Our target is a hemerythrin from Alphaproteobacteria, possibly a single domain of it: MNEQAIAPGERVVDVRIIDPGVRHTIIQQLFSHLRDGQTLQLVVDHNPRRLKLLLEAGSGGRFSWDDLESGPDVWRVRIGRGGRA

Our starting binder is a nanobody of 119 residues: QVQLVESGGGLVQAGGSLRLSCAASGYTSSINQGGWYRQAPGKERELVAGIVYIIDTTYYADSVKGRFTISRDNAKNTVYLQMNSLKPEDTAVYYCAAARNEGPGKIYWGQGTQVTVSS

The two are predicted to dock like this:
């Protein structure tokens, strides 16, 4: 499987250099910017469990989450909008 | 490879202004995040300002909000930090940082530029 590769047109955002106090706000803005069928990768330095819950709550069930790398030093996730699952 | 070079630092009196530039060279077309950090002697490097290109969103440390403005000029591959109403507490080496639209682990840093604010 090719899950760690960047899909065509997909962006990667490194959250590690974003100020901790605004990370969730910026990630929600990035998620709302996604069109149907588009995905975005996030690179974080801690387990993004709270982020997943936040995005699920705000998405109305039109949300995808693929864990691409799961620590212990770096987490990478692919998030998407739209589609049925 | 991306190389970052800061410029515009120097000595300035309190209340004055400086504009820092961070010129990027090499493979710059995939840069999608920029930022400025600073480090005073004996202290940890701290965030000053950042920008996320996709959503054109800026953010600032509380200590500089209202005084500093981050901006970019994509044609010049350059990120700026406009620093107004400077205080002696702003004295530090200022570093720019960038991240590319590629997988984890590659944050690019400049060599730094000294800003000294005298009272």
């Amino acid at each position: 499987m090719n899950e760690q590769a960047i899909a065509p047109g997909e962006r990667v955002v490194d959250v590690r250099i974003i100020d901790p106090g605004v990370r969730h706000t910026i990630i929600q803005q990035l998620f709302s910017h996604l069109r149907d069928g588009q995905t975005l990768q996030l690179v974080v330095d801690h387990n993004p469990r709270r982020l997943k819950l936040l995005l699920e709550a705000g998405s109305g069930g039109r949300f995808s989450w693929d864990d691409l790398e799961s620590g212990p030093d770096v987490w990478r996730v692919r998030i998407g909008r739209g589609g049925r699952a | 490879q991306v190389q970052l070079v800061e410029s515009g630092g120097g000595l300035v009196q309190a209340g004055g202004s400086l504009r820092l530039s961070c010129a990027a060279s090499g493979y710059t077309s995939s840069i999608n995040q920029g930022g400025w950090y600073r480090q005073a002697p004996g202290k940890e490097r701290e965030l000053v300002a950042g920008i996320v290109y996709i959503i054109d969103t800026t953010y600032y440390a509380d200590s500089v909000k209202g005084r500093f403005t981050i901006s970019r000029d994509n044609a010049k591959n350059t990120v700026y930090l406009q620093m107004n109403s400077l205080k002696p507490e702003d004295t530090a080496v200022y570093y720019c940082a960038a991240a590319r639209n590629e997988g984890p682990g590659k944050i690019y840093w400049g060599q730094g530029t000294q800003v000294t604010v005298s009272s």

The site runs from target I6 through the strand R11 to D14, past I17, I18 and D19, to a helical face bearing I26, Q29, L30 and H33, with V43 and R76 on other strands. The nanobody meets it with all three CDR loops and a little framework. Numbering runs sequentially along each chain, without an antibody scheme, and every edit is to the binder. All the structures and effects we discuss are predictions from a structural model, plausible but never measured.

We begin with V52F/I54K/N101I. In CDR2, V52 rests on target I18 and I26, and I54 on target R11, L30 and H33. In CDR3, N101 hydrogen-bonds to the target backbone at E10 and V12. The modeled complex suggests that these edits greatly loosen binding relative to the starting design, our current lead. The mutant has no reliable placement. Extra bulk, a positive charge near target R11 and the loss of a bonding amide could each be responsible.

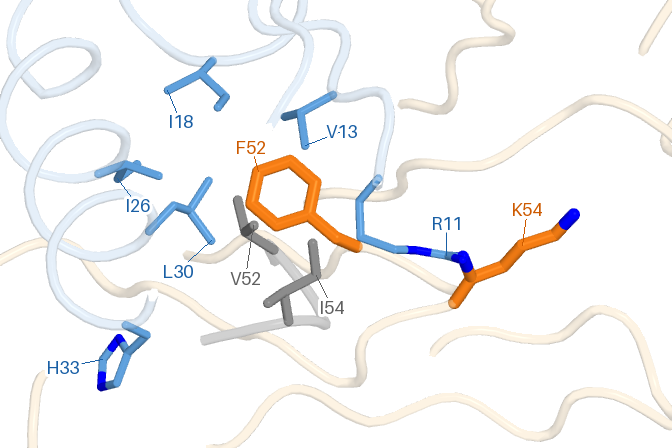
V52F and I54K near target R11, I18, I26, L30 and H33, with old side chains gray, new ones orange and target residues blue. Each close-up shows one of several predicted models, with close polar atoms joined by dashes; a bond that most other predictions lack is treated as absent in the text.

Now take G105W, in CDR3, where the glycine only grazes target D14 and R16. This mutant is predicted to bind about as strongly as the current lead, which stays. The tryptophan lies against target I6, V12, V43 and R76 and bonds to E69, while its backbone bonds to R16. Binder V52, however, loses target I26. There is evidently room here, though the new contacts bring no clear gain.

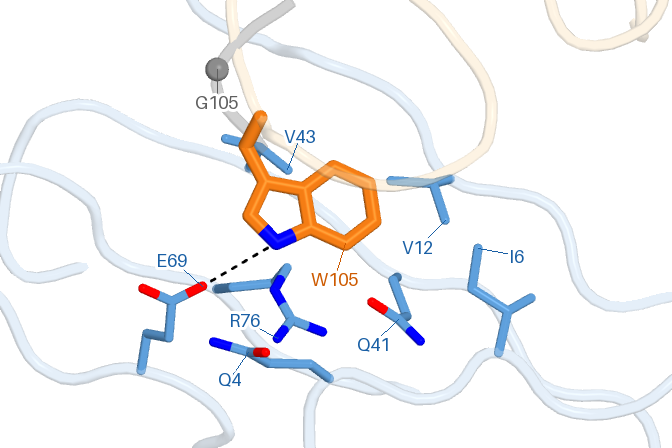
G105W with target I6, V12, V43, E69 and R76.

Next comes Q33L/N101Y/K106Q. Q33, in CDR1, lies against target V13, D14 and I17 and bonds to the D14 backbone. N101 holds the same strand, and K106 has no lasting contact. The predicted affinity comes out behind the current lead, and the model cannot settle on a pose. Removing amides that bond to the target backbone is a plausible cause.

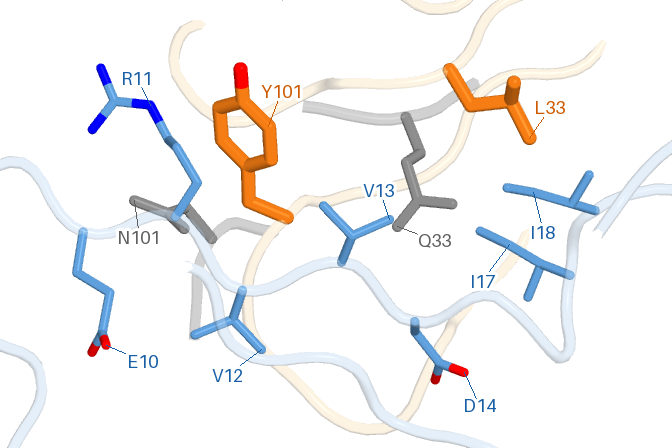
N101Y and Q33L along target E10 to D14 and I17.

V52T/I55T/G105D changes V52, on target I18 and I26, along with I55, on target Q29, L30 and H33, and the lightly engaged G105. Modeling suggests that the binder loses a great deal of affinity, and no dependable complex emerges. The threonines would bring hydroxyls to a greasy surface, and the aspartate might repel target D14.

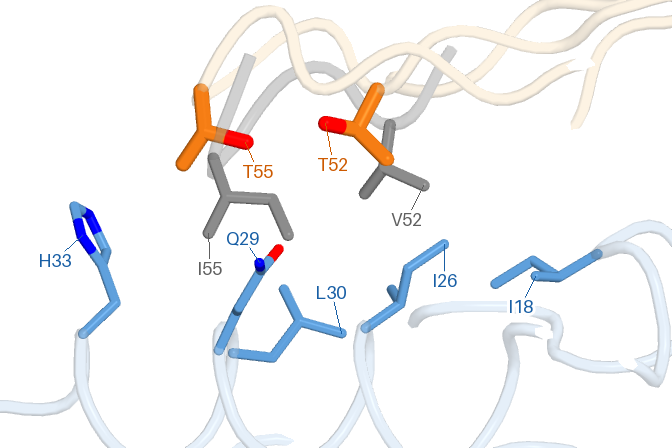
I55T and V52T, laid onto the earlier design's pose, near target I18, I26, Q29, L30 and H33.

Consider T57R on its own. This CDR2 threonine touches target I26 and hydrogen-bonds to Q29. After the edit, the predicted affinity is higher, and the mutant becomes the current lead. Arginine keeps both interactions and also lies against target Q29. Its long stem probably covers more of the helix while its tip still donates a hydrogen bond.

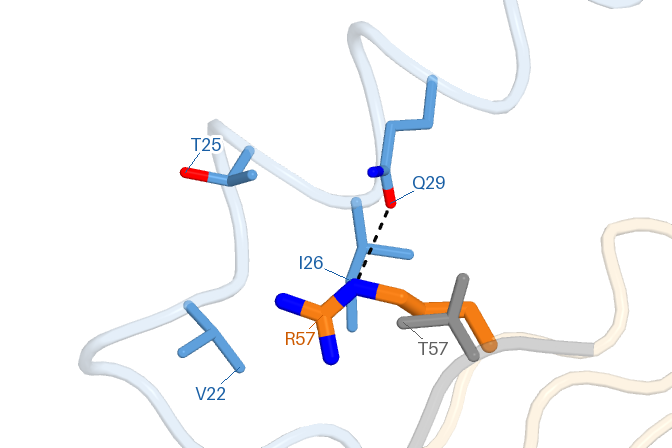
T57R beside target V22, T25, I26 and Q29.

On that background we try Q33F/G103E. Q33 bonds to the backbone of target D14, and G103, in CDR3, just brushes target I6 and V12. The modeled complex suggests much looser binding than the current lead, with no trustworthy pose. Phenylalanine cannot make the glutamine's bond, and glutamate would put a charge by nonpolar side chains. Either could matter.

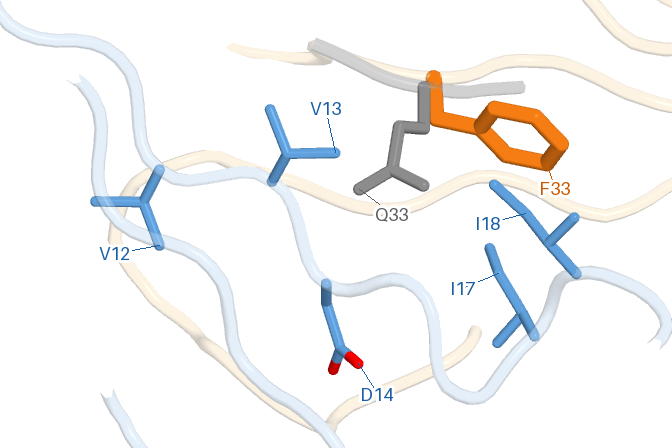
Q33F near target V12, V13, D14, I17 and I18.

G105M returns to the glycine that skims target D14 and R16. The mutant is expected to bind about as well as the current lead, so the edit is not kept. Methionine reaches target V12, D14, V43 and R76. As with tryptophan, filling this space does not seem sufficient by itself.

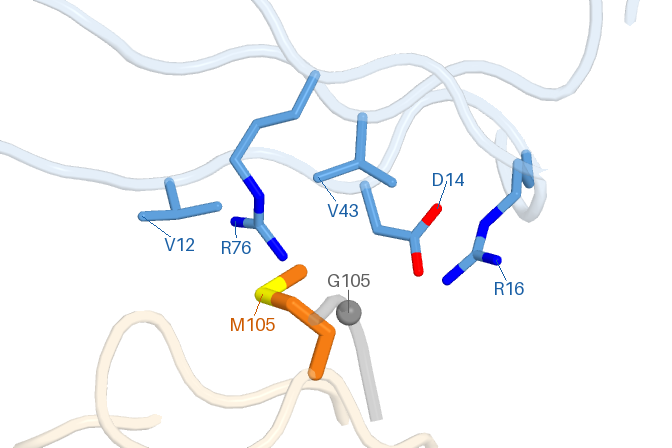
G105M with target V12, D14, R16, V43 and R76.

G103I/G105N replaces both of those glycines, one barely meeting target I6 and V12, the other D14 and R16. The predicted affinity comes out far ahead of the current lead, and we carry both edits forward. I103 nestles against target A5, I6, V12 and R76, and N105 against D14 and V43, although binder I54 slips off target H33. Covering the nonpolar patch with isoleucine is an attractive explanation, and replacing glycines may also steady the loop, but neither edit is tested alone.

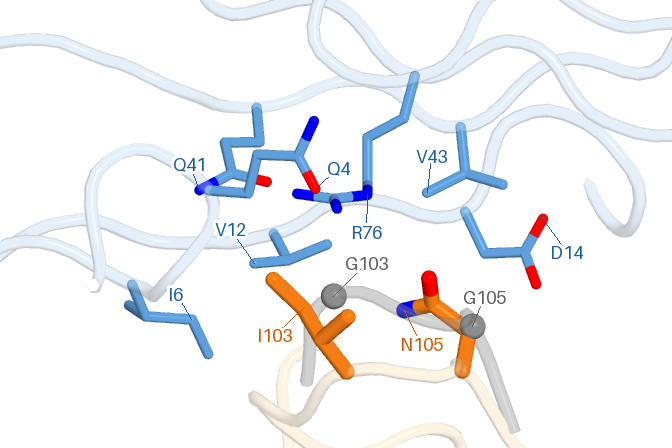
G103I and G105N among target I6, V12, D14, V43 and R76.

Q33R changes only the glutamine that sits on target V13, D14 and I17 and bonds to the D14 backbone. Modeling suggests a large loss of affinity against the current lead, and the binder's position becomes uncertain. Arginine might seem a natural partner for an aspartate, but the existing bond is to the backbone, and it probably depends on glutamine's length and shape.

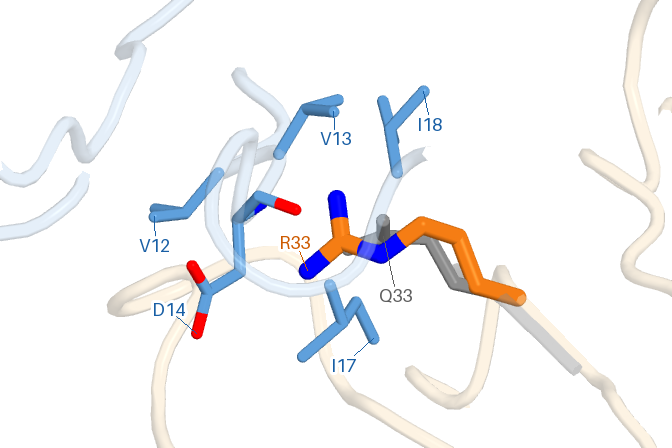
Q33R, laid onto the earlier design's pose, near target V13, D14 and I17.

We move to S29D/G34A/N105M. In CDR1, S29 hardly reaches target R11 and G34 makes no steady contact, while N105 rests on target D14 and V43. After these edits the predicted affinity is higher, and all three enter the current lead. D29 bonds to target R11 through its backbone, and M105 adds target V12 to that position's contacts. A34 stays out of the interface, and binder Y37 loses its bond to the target I17 backbone. A negative charge near R11 and more nonpolar packing may both help, but we cannot divide the credit.

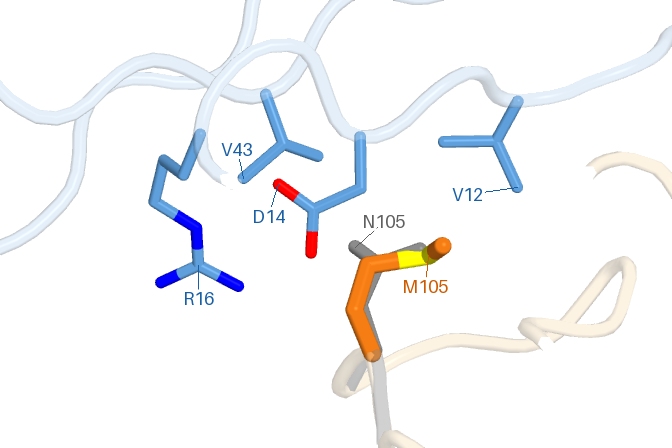
N105M beside target V12, D14, R16 and V43.

N101W replaces the asparagine that bonds to the backbone of target E10 and V12 and leans on R11. The modeled complex suggests that this loosens binding sharply against the current lead. Tryptophan touches target I6 and R11 but makes neither backbone bond. Binder D29 and N32 also lose their bonds to target R11, and binder M105 leaves target V43. The ring seems to disturb its neighbors as well as its own site.

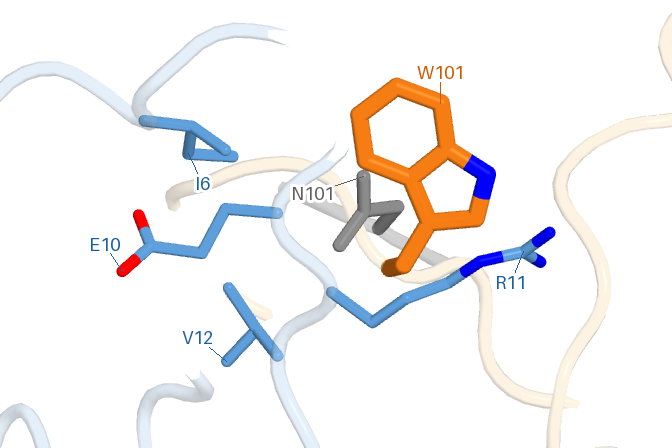
N101W with target I6, E10, R11 and V12.

In Q33W/I54L, we change the glutamine on target V13, D14 and I17, and the isoleucine that in this lead touches target R11, L30 and H33. The mutant is predicted to bind far less strongly than the current lead, and it has no convincing pose. Given the result with arginine, losing Q33 may be enough, so we learn little about the leucine.

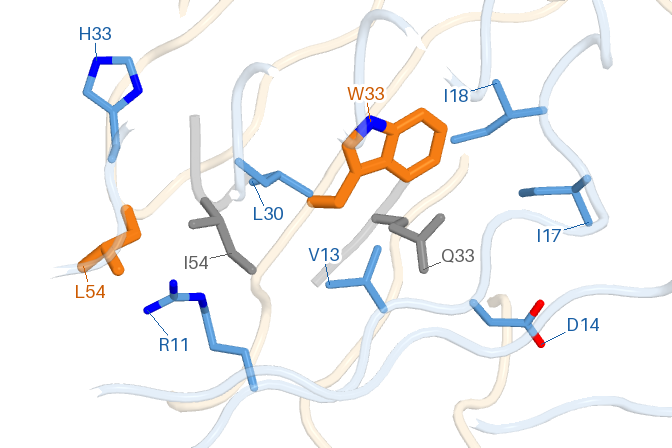
Q33W and I54L near target R11, V13, D14, I17, L30 and H33.

N32S/I54L/Y59R pairs that same I54 edit with two others. N32, in CDR1, bonds to target R11 and the V12 backbone. Y59, in CDR2, bonds to the target I17 backbone and covers I18, D19, V22 and I26. The computed affinity falls far behind the current lead, with no secure placement. Serine may be too short for the asparagine's bonds, and arginine may be a poor substitute for a flat ring.

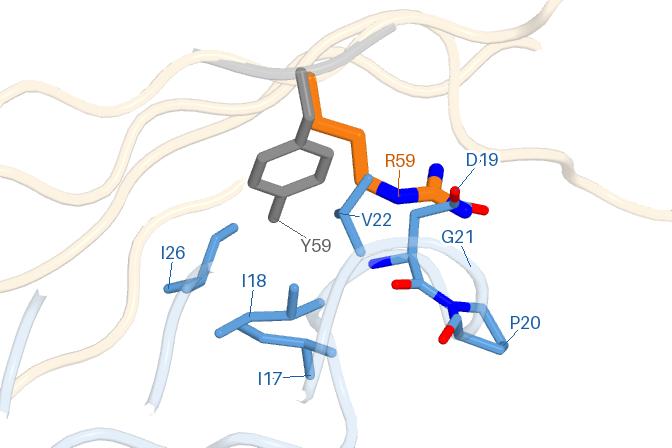
Y59R, laid onto the earlier design's pose, near target I17, I18, D19, V22 and I26.

Now I103S/M105G. I103 sits on target I6, V12 and R76, and M105 on target V12, D14 and V43. Modeling suggests that the binder loses much of its affinity relative to the current lead. Serine makes no lasting contact, and glycine offers only a backbone bond to target R16. Binder D29 and N32 let go of target R11, and gains by binder Y37 on target I17 and binder R57 on target Q29 do not compensate. Since glycine and methionine at 105 performed alike earlier, I103 is probably the greater loss, though this pair cannot prove it.

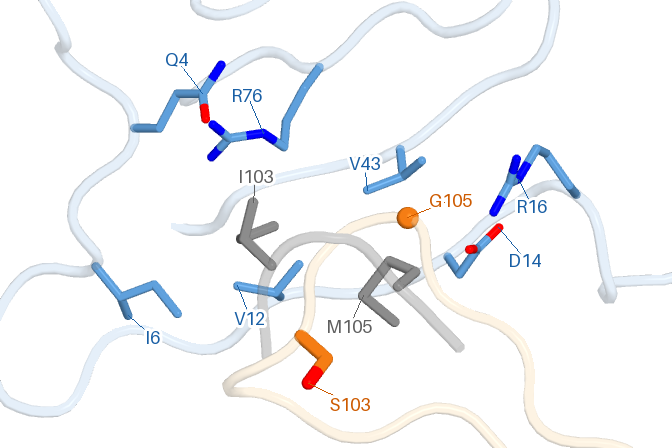
M105G and I103S among target I6, V12, D14, R16, V43 and R76.

N101Y, seen earlier in combination, now alone replaces the amide bonded to the backbone of target E10 and V12. After this edit the predicted affinity is far lower than the current lead's, and the model finds no firm pose. Like tryptophan, tyrosine is probably too bulky to reproduce those close bonds.

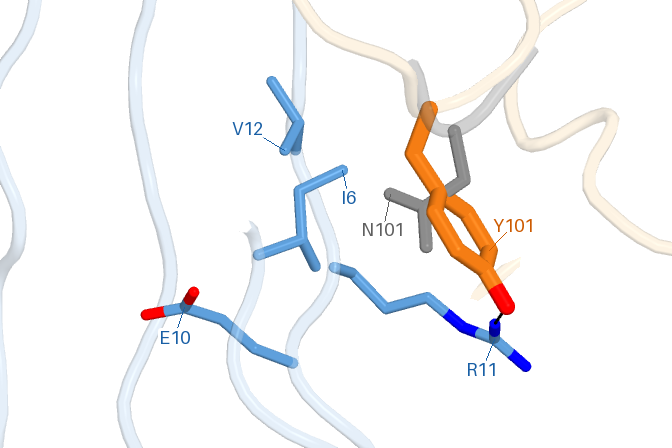
N101Y near target I6, E10, R11 and V12.

Y59V/R100K/N101S alters the tyrosine spanning target I17, I18, D19, V22 and I26, a CDR3 arginine with no steady contact, and the asparagine on target E10 to V12. The modeled complex suggests much weaker binding than the current lead, and its arrangement is unreliable. Valine and serine both shorten side chains that bond to the target backbone, which likely matters more than the lysine.

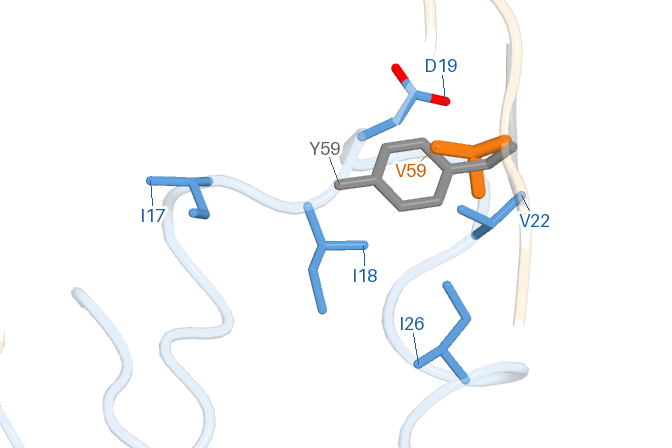
Y59V, laid onto the earlier design's pose, near target I17, I18, D19, V22 and I26.

Then we have S30W/I55Q. S30, in CDR1, only skirts target R11, while I55 lies on target Q29, L30 and H33. This mutant is predicted to bind far more weakly than the current lead, and it cannot be placed with confidence. Tryptophan could crowd R11, or glutamine could be too polar for L30. The two possibilities remain entangled.

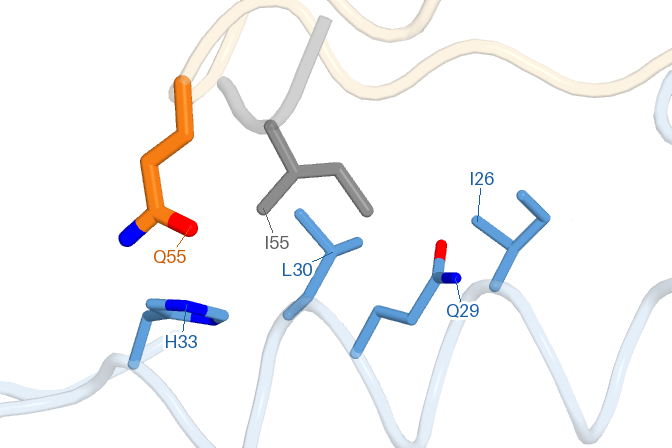
I55Q beside target I26, Q29, L30 and H33.

N101Q keeps the amide that bonds to the backbone of target E10 and V12, but lengthens its stem by one carbon. The predicted affinity comes out behind the current lead, though by less than with either aromatic alone. Glutamine touches target R11 and V12 and keeps the V12 bond, but misses E10. Binder D29 and N32 lose hold of target R11, while binder Y37 regains its bond to target I17. Reach appears to matter here as well as chemistry.

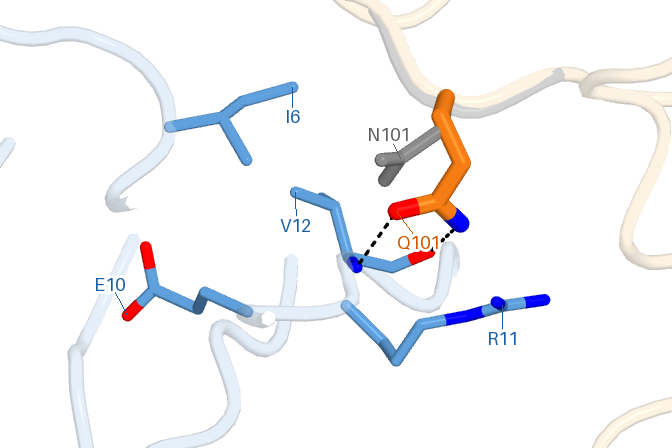
N101Q with target I6, E10, R11 and V12.

The best design overall is therefore S29D/G34A/T57R/G103I/G105M. It is predicted to bind far more strongly than the starting nanobody, and its modeled interface is confident.

Here is its sequence: QVQLVESGGGLVQAGGSLRLSCAASGYTDSINQAGWYRQAPGKERELVAGIVYIIDRTYYADSVKGRFTISRDNAKNTVYLQMNSLKPEDTAVYYCAAARNEIPMKIYWGQGTQVTVSS

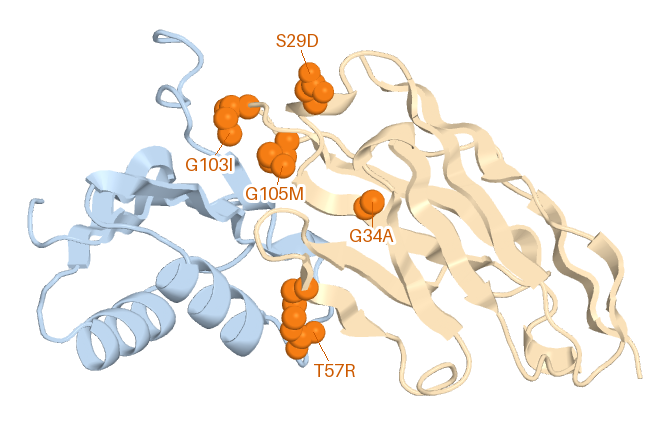
The whole final complex, with the target pale blue, the binder pale orange and side chains that differ from the start as orange spheres.

So what does this target want? The predictions favor amides of the right length along its exposed backbone from E10 to D14. That means asparagine at binder 101 and glutamine at 33, both supported by single edits, and probably asparagine at 32. Against the target's I18 and its I26 to H33 face, they favor retaining binder V52, I54, I55 and Y59, although these were only changed in combination. Arginine is preferred to threonine at binder 57, beside target Q29.

At the target's I6 and V12 patch, the predictions favor a nonpolar side chain such as isoleucine at binder 103. Position 105 accepts several sizes, with methionine in the best design, and D29 near target R11 belongs to a favorable combination. The things to avoid are bulkier replacements at 33 or 101, and probably polar substitutions at 103 or in the nonpolar residues of CDR2. Added contact alone does not ensure tighter predicted binding, least of all when it displaces a hydrogen bond to the target backbone.